# Minibinder design against a MobB domain-containing protein

A single tryptophan marked one end of the binding site, beside a hydrophobic patch that ran between a helix and an exposed strand. The target was a molybdopterin-guanine dinucleotide biosynthesis protein B (MobB) domain-containing protein from unclassified Candidatus Omnitrophota, possibly one domain of it. All structures and binding outcomes here were computed, and none was measured.

Target sequence: MNRDGSQNNHKSVPSLLKGRDTSCFNLRTVPIITVSGAHSGVGKTKVAEILLRALKGWSALKVTVTHREDKCPARKNCHTCDELKDDFLIISDKKIIEMKGKDTARFKEAGAQKVLWLKSKPQTLGEGLKEAIPLFKKTKGLIMESNSALKHLKPDLALFIKNKNSILKPSAREIINKIDLVVTL

Starting 66-residue minibinder: MSFFLVEINYKKMKIKAEDKKGKKEFESVAEFLEYAEKNGGNQTVEIEDEEDLILFFELVVFKVLR

In silico complex, binder last:
Amino acid sequence: MNRDGSQNNHKSVPSLLKGRDTSCFNLRTVPIITVSGAHSGVGKTKVAEILLRALKGWSALKVTVTHREDKCPARKNCHTCDELKDDFLIISDKKIIEMKGKDTARFKEAGAQKVLWLKSKPQTLGEGLKEAIPLFKKTKGLIMESNSALKHLKPDLALFIKNKNSILKPSAREIINKIDLVVTL
Amino acid sequence: MSFFLVEINYKKMKIKAEDKKGKKEFESVAEFLEYAEKNGGNQTVEIEDEEDLILFFELVVFKVLR
Repeated sequence: MNRDGSQNNHKSVPSLLKGRDTSCFNLRTVPIITVSGAHSGVGKTKVAEILLRALKGWSALKVTVTHREDKCPARKNCHTCDELKDDFLIISDKKIIEMKGKDTARFKEAGAQKVLWLKSKPQTLGEGLKEAIPLFKKTKGLIMESNSALKHLKPDLALFIKNKNSILKPSAREIINKIDLVVTL
Repeated sequence: MSFFLVEINYKKMKIKAEDKKGKKEFESVAEFLEYAEKNGGNQTVEIEDEEDLILFFELVVFKVLR
């Protein structure tokens, strides 16, 4: 045989097609664990805190998808507001992130190296994620608290949190088939 | 390096899980994770105690990210 026992092969590369186009976005991808849940208050933030305490050097992104509530009339159907960034916002302001009682403040208190908050309309979430995720490239990994992000990316581990009597809200139903592990609290 | 695994092996932790074939129980997180790796996703586990939840995720993280 003309190969030595290459112990350094990439276990997570079942196909060589991965190396063709992924190099343009984040070739050395930061590991991503998503924390999804059946509804608000189910315990997603508590699980994210546990993970952040166990994973030194990891960071957190909270993702909030707003309804198509009354968008600014100048946003989607207005010529003067054609920047897609106006349909999502990446929040880094320390006064907002660390505001007492906010989930983002709890992530920081749990030891997250960096915490950001992405707010997005449903139709721009993919674009928002493409802008937010690279901001964590100097961290060891990313805990992403979101249901809808699973429609746009495949994490290294997709967790889903529920209680015994949880009723799945619509966003949870949309992504339940993408979950690796369901944890009932 | 393996300190978490040694600690978990000594502490009894019953894992109640469910997949497409029904309910199953395991005597440790390591046993559950071996089963889950062989049988694929769609595993549901019940963990009510906070100390057990912490140990569970510490082991899961260790297995996934090593």

The binder's third strand paired with the target's strand at V182 and T184. Its third helix lay across the patch, with F57 in the middle and L65 against the target's tryptophan, W58. Each candidate carried replacements in the binder and was compared with the baseline, the best design up to that point.

1. F32M, I47L, I54D and L65F left predicted affinity about the same. The larger F65 kept target W58, gave up L55 and reached P31, I33, D156 and L157. Binder L47 lacked the backbone hydrogen bond that I47 had made to target T184, while M32 and D54 still met target L181 and I50, respectively. Gains and losses may have cancelled, and the baseline stayed.

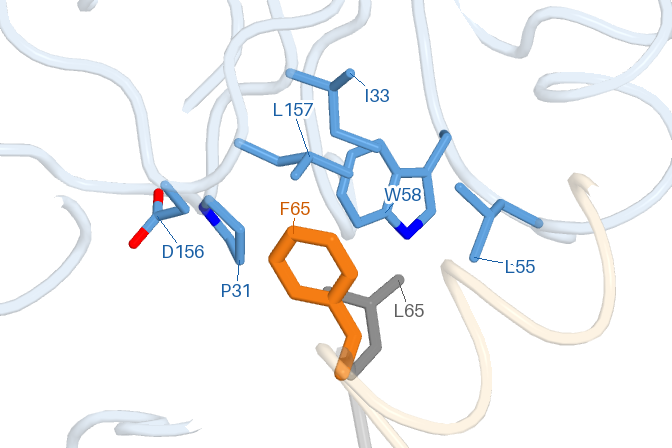
L65F beside target P31, I33, L55, W58, D156 and L157, with the old side chain gray, the new one orange and target residues blue. Each close-up shows one of several predicted models, with close polar atoms joined by dashes; the description keeps to bonds found in a majority of the models.

2. With E50R and I54M, predicted affinity was far lower, and no reliable complex emerged. Binder E50 had formed a salt bridge with target K46, and I54 had rested on target I50. Arginine would put a positive charge near that lysine, a plausible source of repulsion, though the methionine may also have contributed.

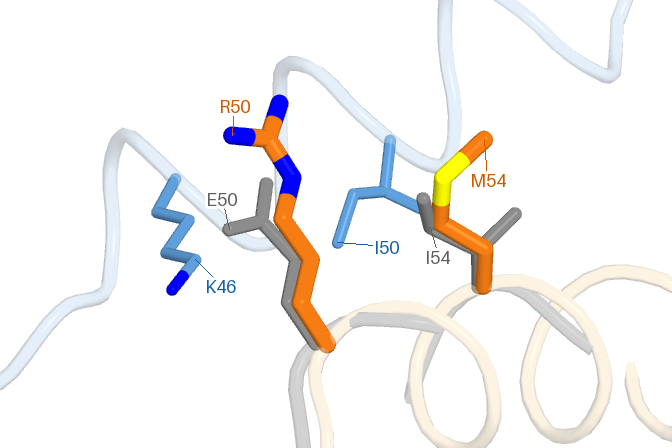
E50R and I54M near target K46 and I50, laid onto the earlier design's pose.

3. F57A and E58L gave much lower predicted affinity. The binder's F57 ring had sat among target V47, L51, L159 and V183, whereas E58 only grazed target A54. Alanine would leave most of that hydrophobic pocket empty, the likelier reason that the binding pose became uncertain.

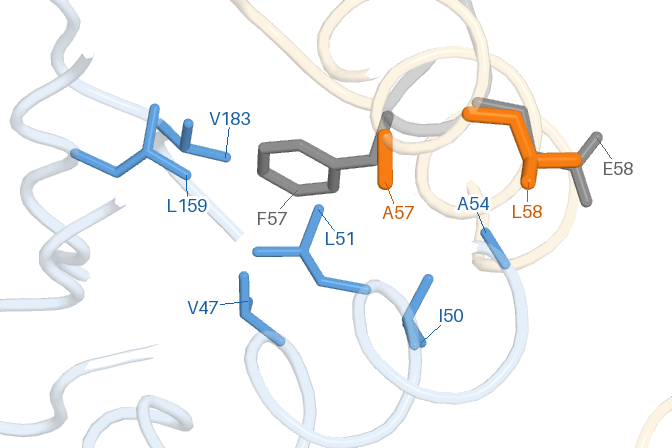
F57A and E58L with target V47, I50, L51, A54, L159 and V183.

4. Q43V, V45T, I54L and R66W lowered predicted affinity sharply. Binder Q43 and V45 had supplied backbone bonds to the target strand, and V45 also nestled against target L181 and V183. Threonine has valine's shape but would bring a hydroxyl into those nonpolar surroundings. With four changes and no dependable pose, the cause stayed open.

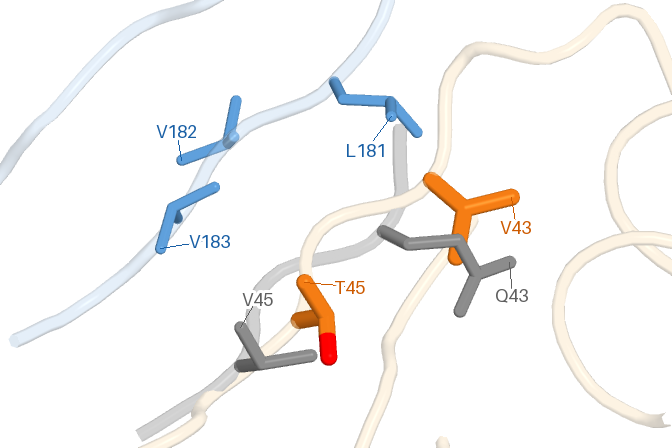
V45T and Q43V alongside target L181, V182 and V183.

5. For V45A and V61A, predicted affinity was far lower. The binder's valines had covered separate spots, V45 on target L181 and V183, and V61 on target L55. Trimming both to a methyl group probably buried too little hydrophobic surface, and the binder could not be placed with confidence.

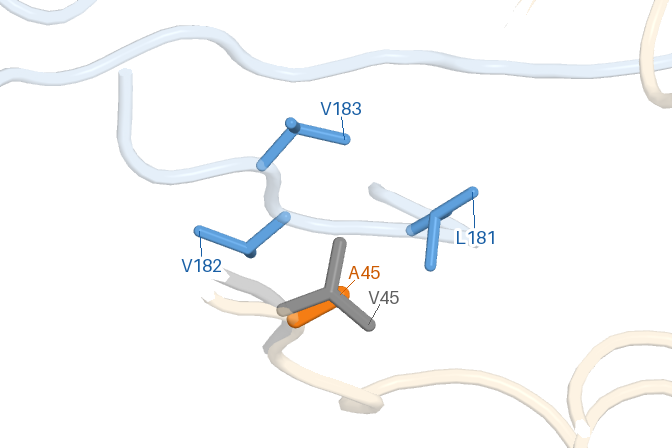
V45A opposite target L181, V182 and V183.

6. The combination V45F, F56V, F57W and V61H had much lower predicted affinity and no trustworthy pose. It enlarged binder residues 45 and 57, shrank the one at 56 that lay on target L181, and put a polar ring where V61 had met target L55. Crowding and gaps were both plausible, suggesting that fit mattered as well as hydrophobicity.

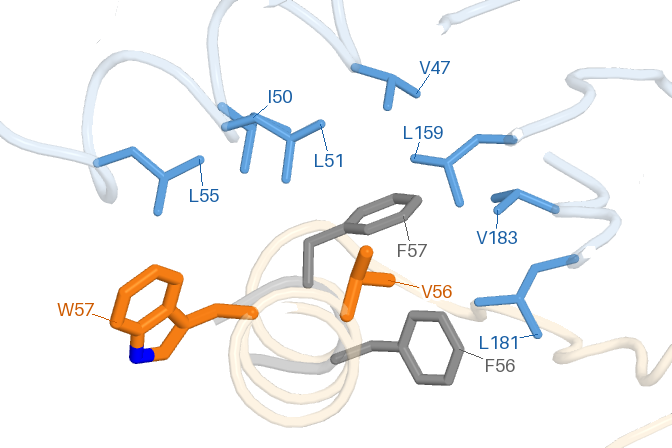
F57W and F56V among target V47, I50, L51, L55, L159, L181 and V183.

7. E46S and F56Y brought a large drop in predicted affinity. Binder E46 had leaned on target T184, and F56 on target L181. Serine would shorten the first contact, while tyrosine would add a hydroxyl that might be buried without a partner. No convincing complex was available to distinguish these explanations.

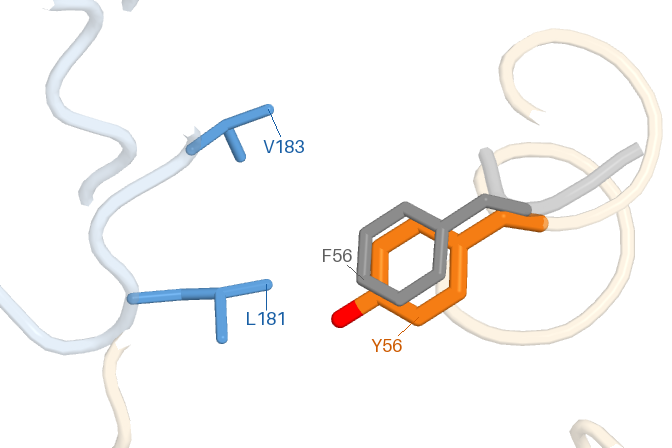
F56Y next to target L181 and V183.

8. With N42Q and Q43K, predicted affinity was far higher. Binder N42 had only brushed target I179 and D180. The longer Q42 hydrogen-bonded to the backbone of target I176 and I179 and lay against I179 and V182. As the pose shifted, binder K43 kept the backbone bond to target V182 and added one to D180. The pair seemed to fasten this end of the strand, although their shares could not be separated. Both were carried into the new baseline.

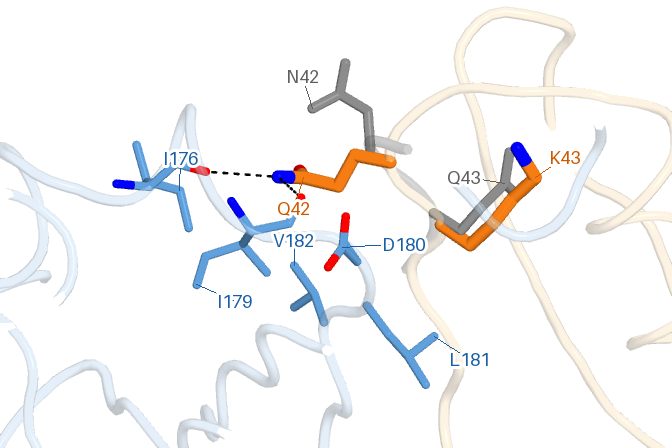
N42Q and Q43K with target I176, I179, D180, L181 and V182.

9. V45A, F57H, L65I and R66N left predicted affinity far lower than the baseline's. Alanine again cut back the binder's contact with target L181 and V183. Histidine offered a smaller, more polar ring to the F57 pocket, which now included target I50. Either could explain the lack of a settled pose, as could the reshaped side chain facing target W58.

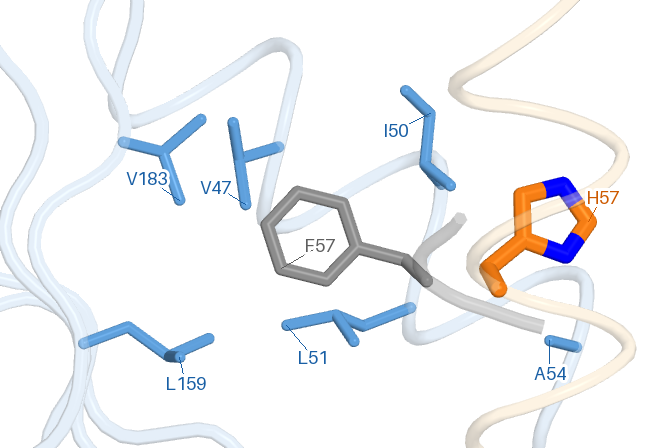
F57H amid target V47, I50, L51, A54, L159 and V183, laid onto the earlier design's pose.

10. L53F and E58N reduced predicted affinity by a wide margin. Binder F53 kept leucine's contacts with target I50 and L185 and added V47, while N58 hardly reached the target. The pose moved, forming a salt bridge from binder E50 to target K46 but breaking the one from E48 to target K164. Binder F32 also left target L181, and F57 left target I50. The ring may have wedged neighboring contacts apart.

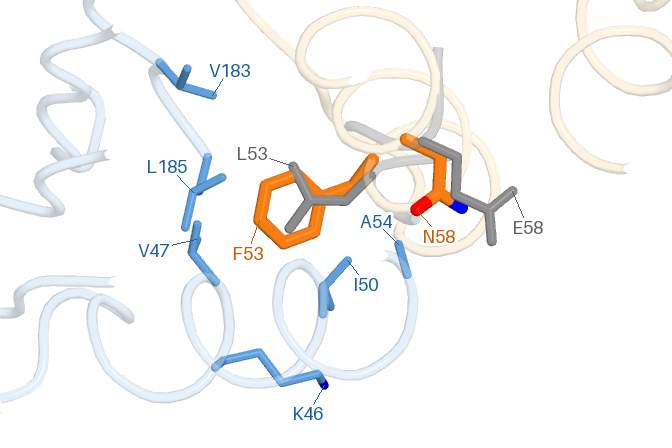
L53F and E58N with target K46, V47, I50, A54, V183 and L185.

11. Under Q42I, T44L, L53V and F56Y, predicted affinity was much lower, with no credible binding pose. Isoleucine could not reproduce side-chain hydrogen bonds from binder Q42 to the target backbone. The other replacements altered contacts with target V182, I50, L185 and L181, so none could be singled out.

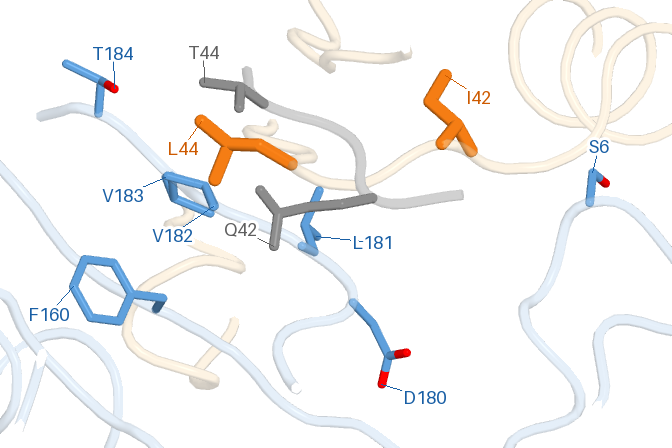
Q42I and T44L near target S6, F160 and D180 to T184, laid onto the earlier design's pose.

12. E37K and L53F resulted in far lower predicted affinity. Binder position 37 had no consistent target contact with either charge. F53 added target V47 and V183 to leucine's partners, yet binder E48 again lost its salt bridge to target K164. Two losses sharing L53F suggested that the ring fitted poorly despite touching more residues, though it was never tried alone.

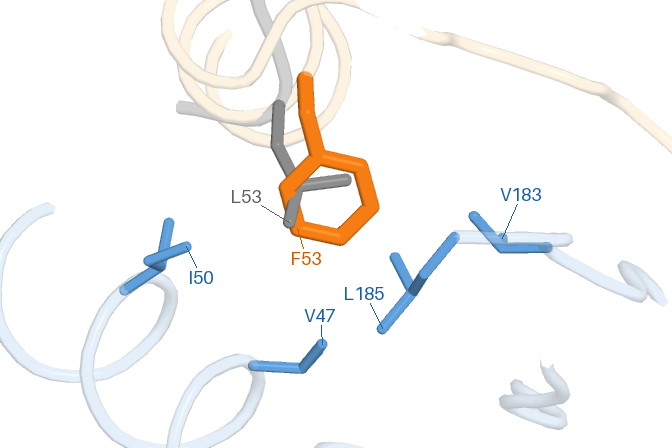
L53F against target V47, I50, V183 and L185.

13. K38Y and K63R made no clear difference to predicted affinity. Neither binder lysine had engaged the target steadily. Y38 just skimmed target P14, R63 found no lasting partner, and a shift in pose brought binder L65 onto target L55. These positions appeared peripheral, and the baseline was retained.

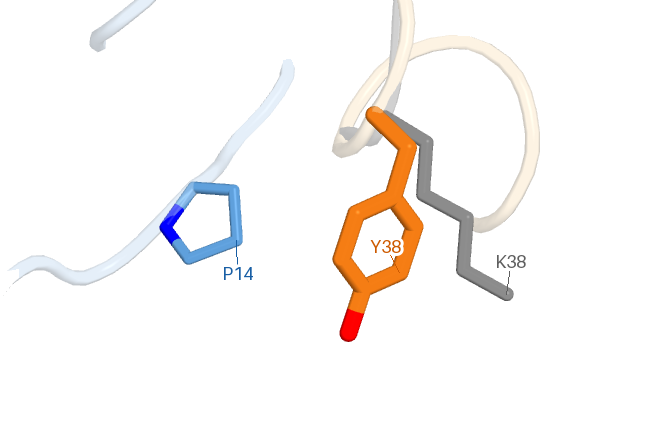
K38Y near target P14, with the old binder laid onto the new pose.

14. After Y35Q and R66E, predicted affinity was much lower. Neither binder position held a stable target contact before or after. The pose shifted, exchanging the salt bridge between binder E48 and target K164 for one between binder E50 and target K46. The contacts did not explain so large a loss.

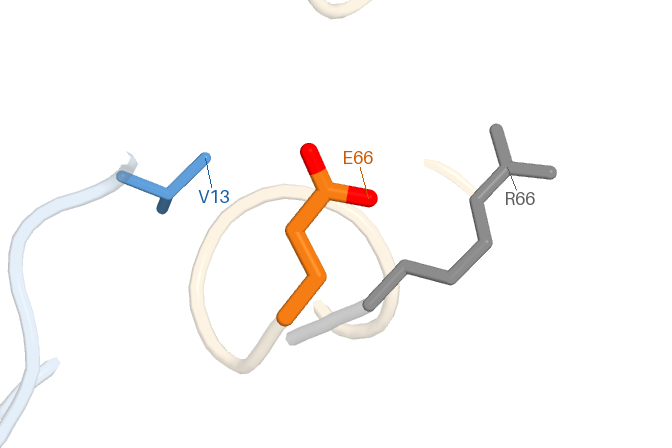
R66E with target V13.

15. A36L, Q42W, V45I and L53W sent predicted affinity far lower. Binder W42 still lay on target I179 and V182 but lacked glutamine's hydrogen bonds. I45 kept its backbone bonds while losing target L181, and W53 traded target L185 for V183. In the altered pose, binder K43 and I47 lost their backbone bonds to target D180 and T184. The bulky tryptophans may have loosened the strand pairing at both ends.

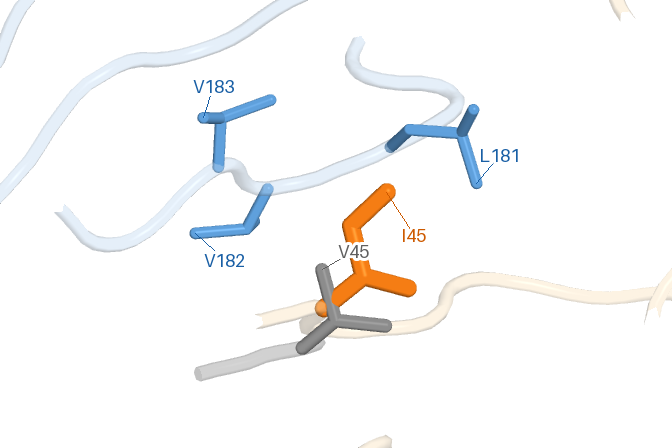
V45I facing target L181, V182 and V183.

16. With T44I, V45H, I47Y and R66E, predicted affinity fell steeply and the pose was unresolved. The first three changed binder residues that had run along target L181 to T184. Histidine at 45 was a likely misfit, since it would press a polar ring against target L181 and V183.

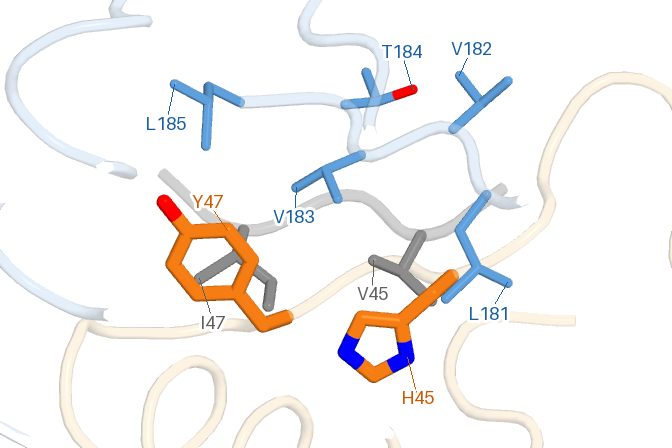
V45H and I47Y along target L181 to L185.

17. G40P, V45I, E48D and E50D gave higher predicted affinity. Binder I45 preserved valine's packing and backbone bonds with an extra carbon, and D50 formed a salt bridge with target K46, which E50 had scarcely touched in the baseline. P40 made no steady target contact. The pose adjusted, bringing binder I54 onto target A54 and V61 onto target I33 and W58. That broader helix packing may have outweighed the loss of the salt bridge at 48, the backbone bond at 47 and some packing by binder F32 and L53. All four replacements entered the baseline, with none isolated as the cause.

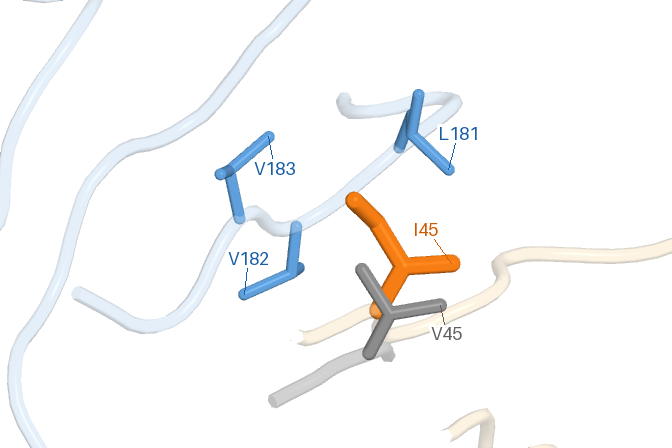
V45I beside target L181, V182 and V183.

18. For K24M and A36V, predicted affinity was lower. Neither binder position contacted the target consistently in either form, but binder I54 slipped off target A54, and F57 off target I50. An indirect effect through the binder's own packing was possible, and the baseline remained.

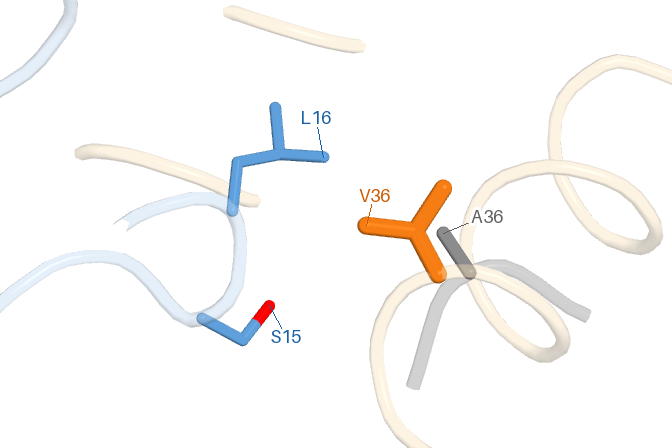
A36V with target S15 and L16.

The best design overall was candidate 17, carrying G40P, N42Q, Q43K, V45I, E48D and E50D. Its complex was modelled confidently, and its predicted affinity was far higher than the starting design's.

Final sequence: MSFFLVEINYKKMKIKAEDKKGKKEFESVAEFLEYAEKNPGQKTIEIDDDEDLILFFELVVFKVLR

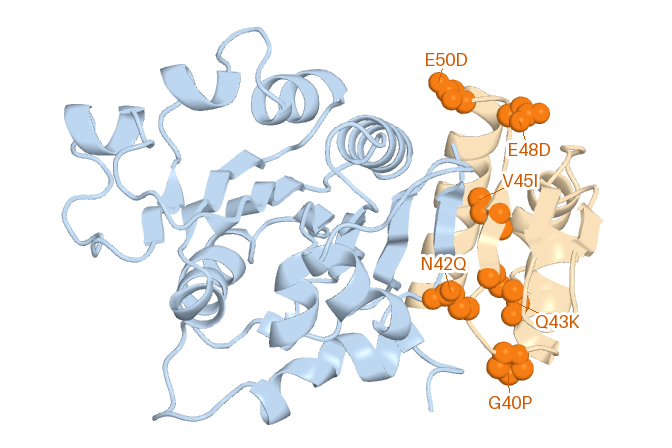
The final complex, with the target pale blue, the binder pale orange and side chains differing from the start as orange spheres.

The predictions favored a binder that paired its backbone with target D180, V182 and T184 through positions 43 and 45. Glutamine at binder 42, introduced with lysine at 43, suited the backbone of target I176 and I179. At binder 45, valine or isoleucine fitted against target L181 and V183, while every candidate with a smaller, polar or aromatic residue there fared poorly.

On the binder's helix, the predictions favored phenylalanine at 57 for the pocket of target V47, I50, L51, L159 and V183, and at 56 for target L181. Leucine at 53 and isoleucine at 54 covered target I50, nonpolar residues at 61 and 65 met target W58, and an acidic residue at 50 complemented target K46. The changes to avoid, all inferred from combined replacements, were large rings at 53, tyrosine at 56, a positive charge at 50 and departures from phenylalanine at 57.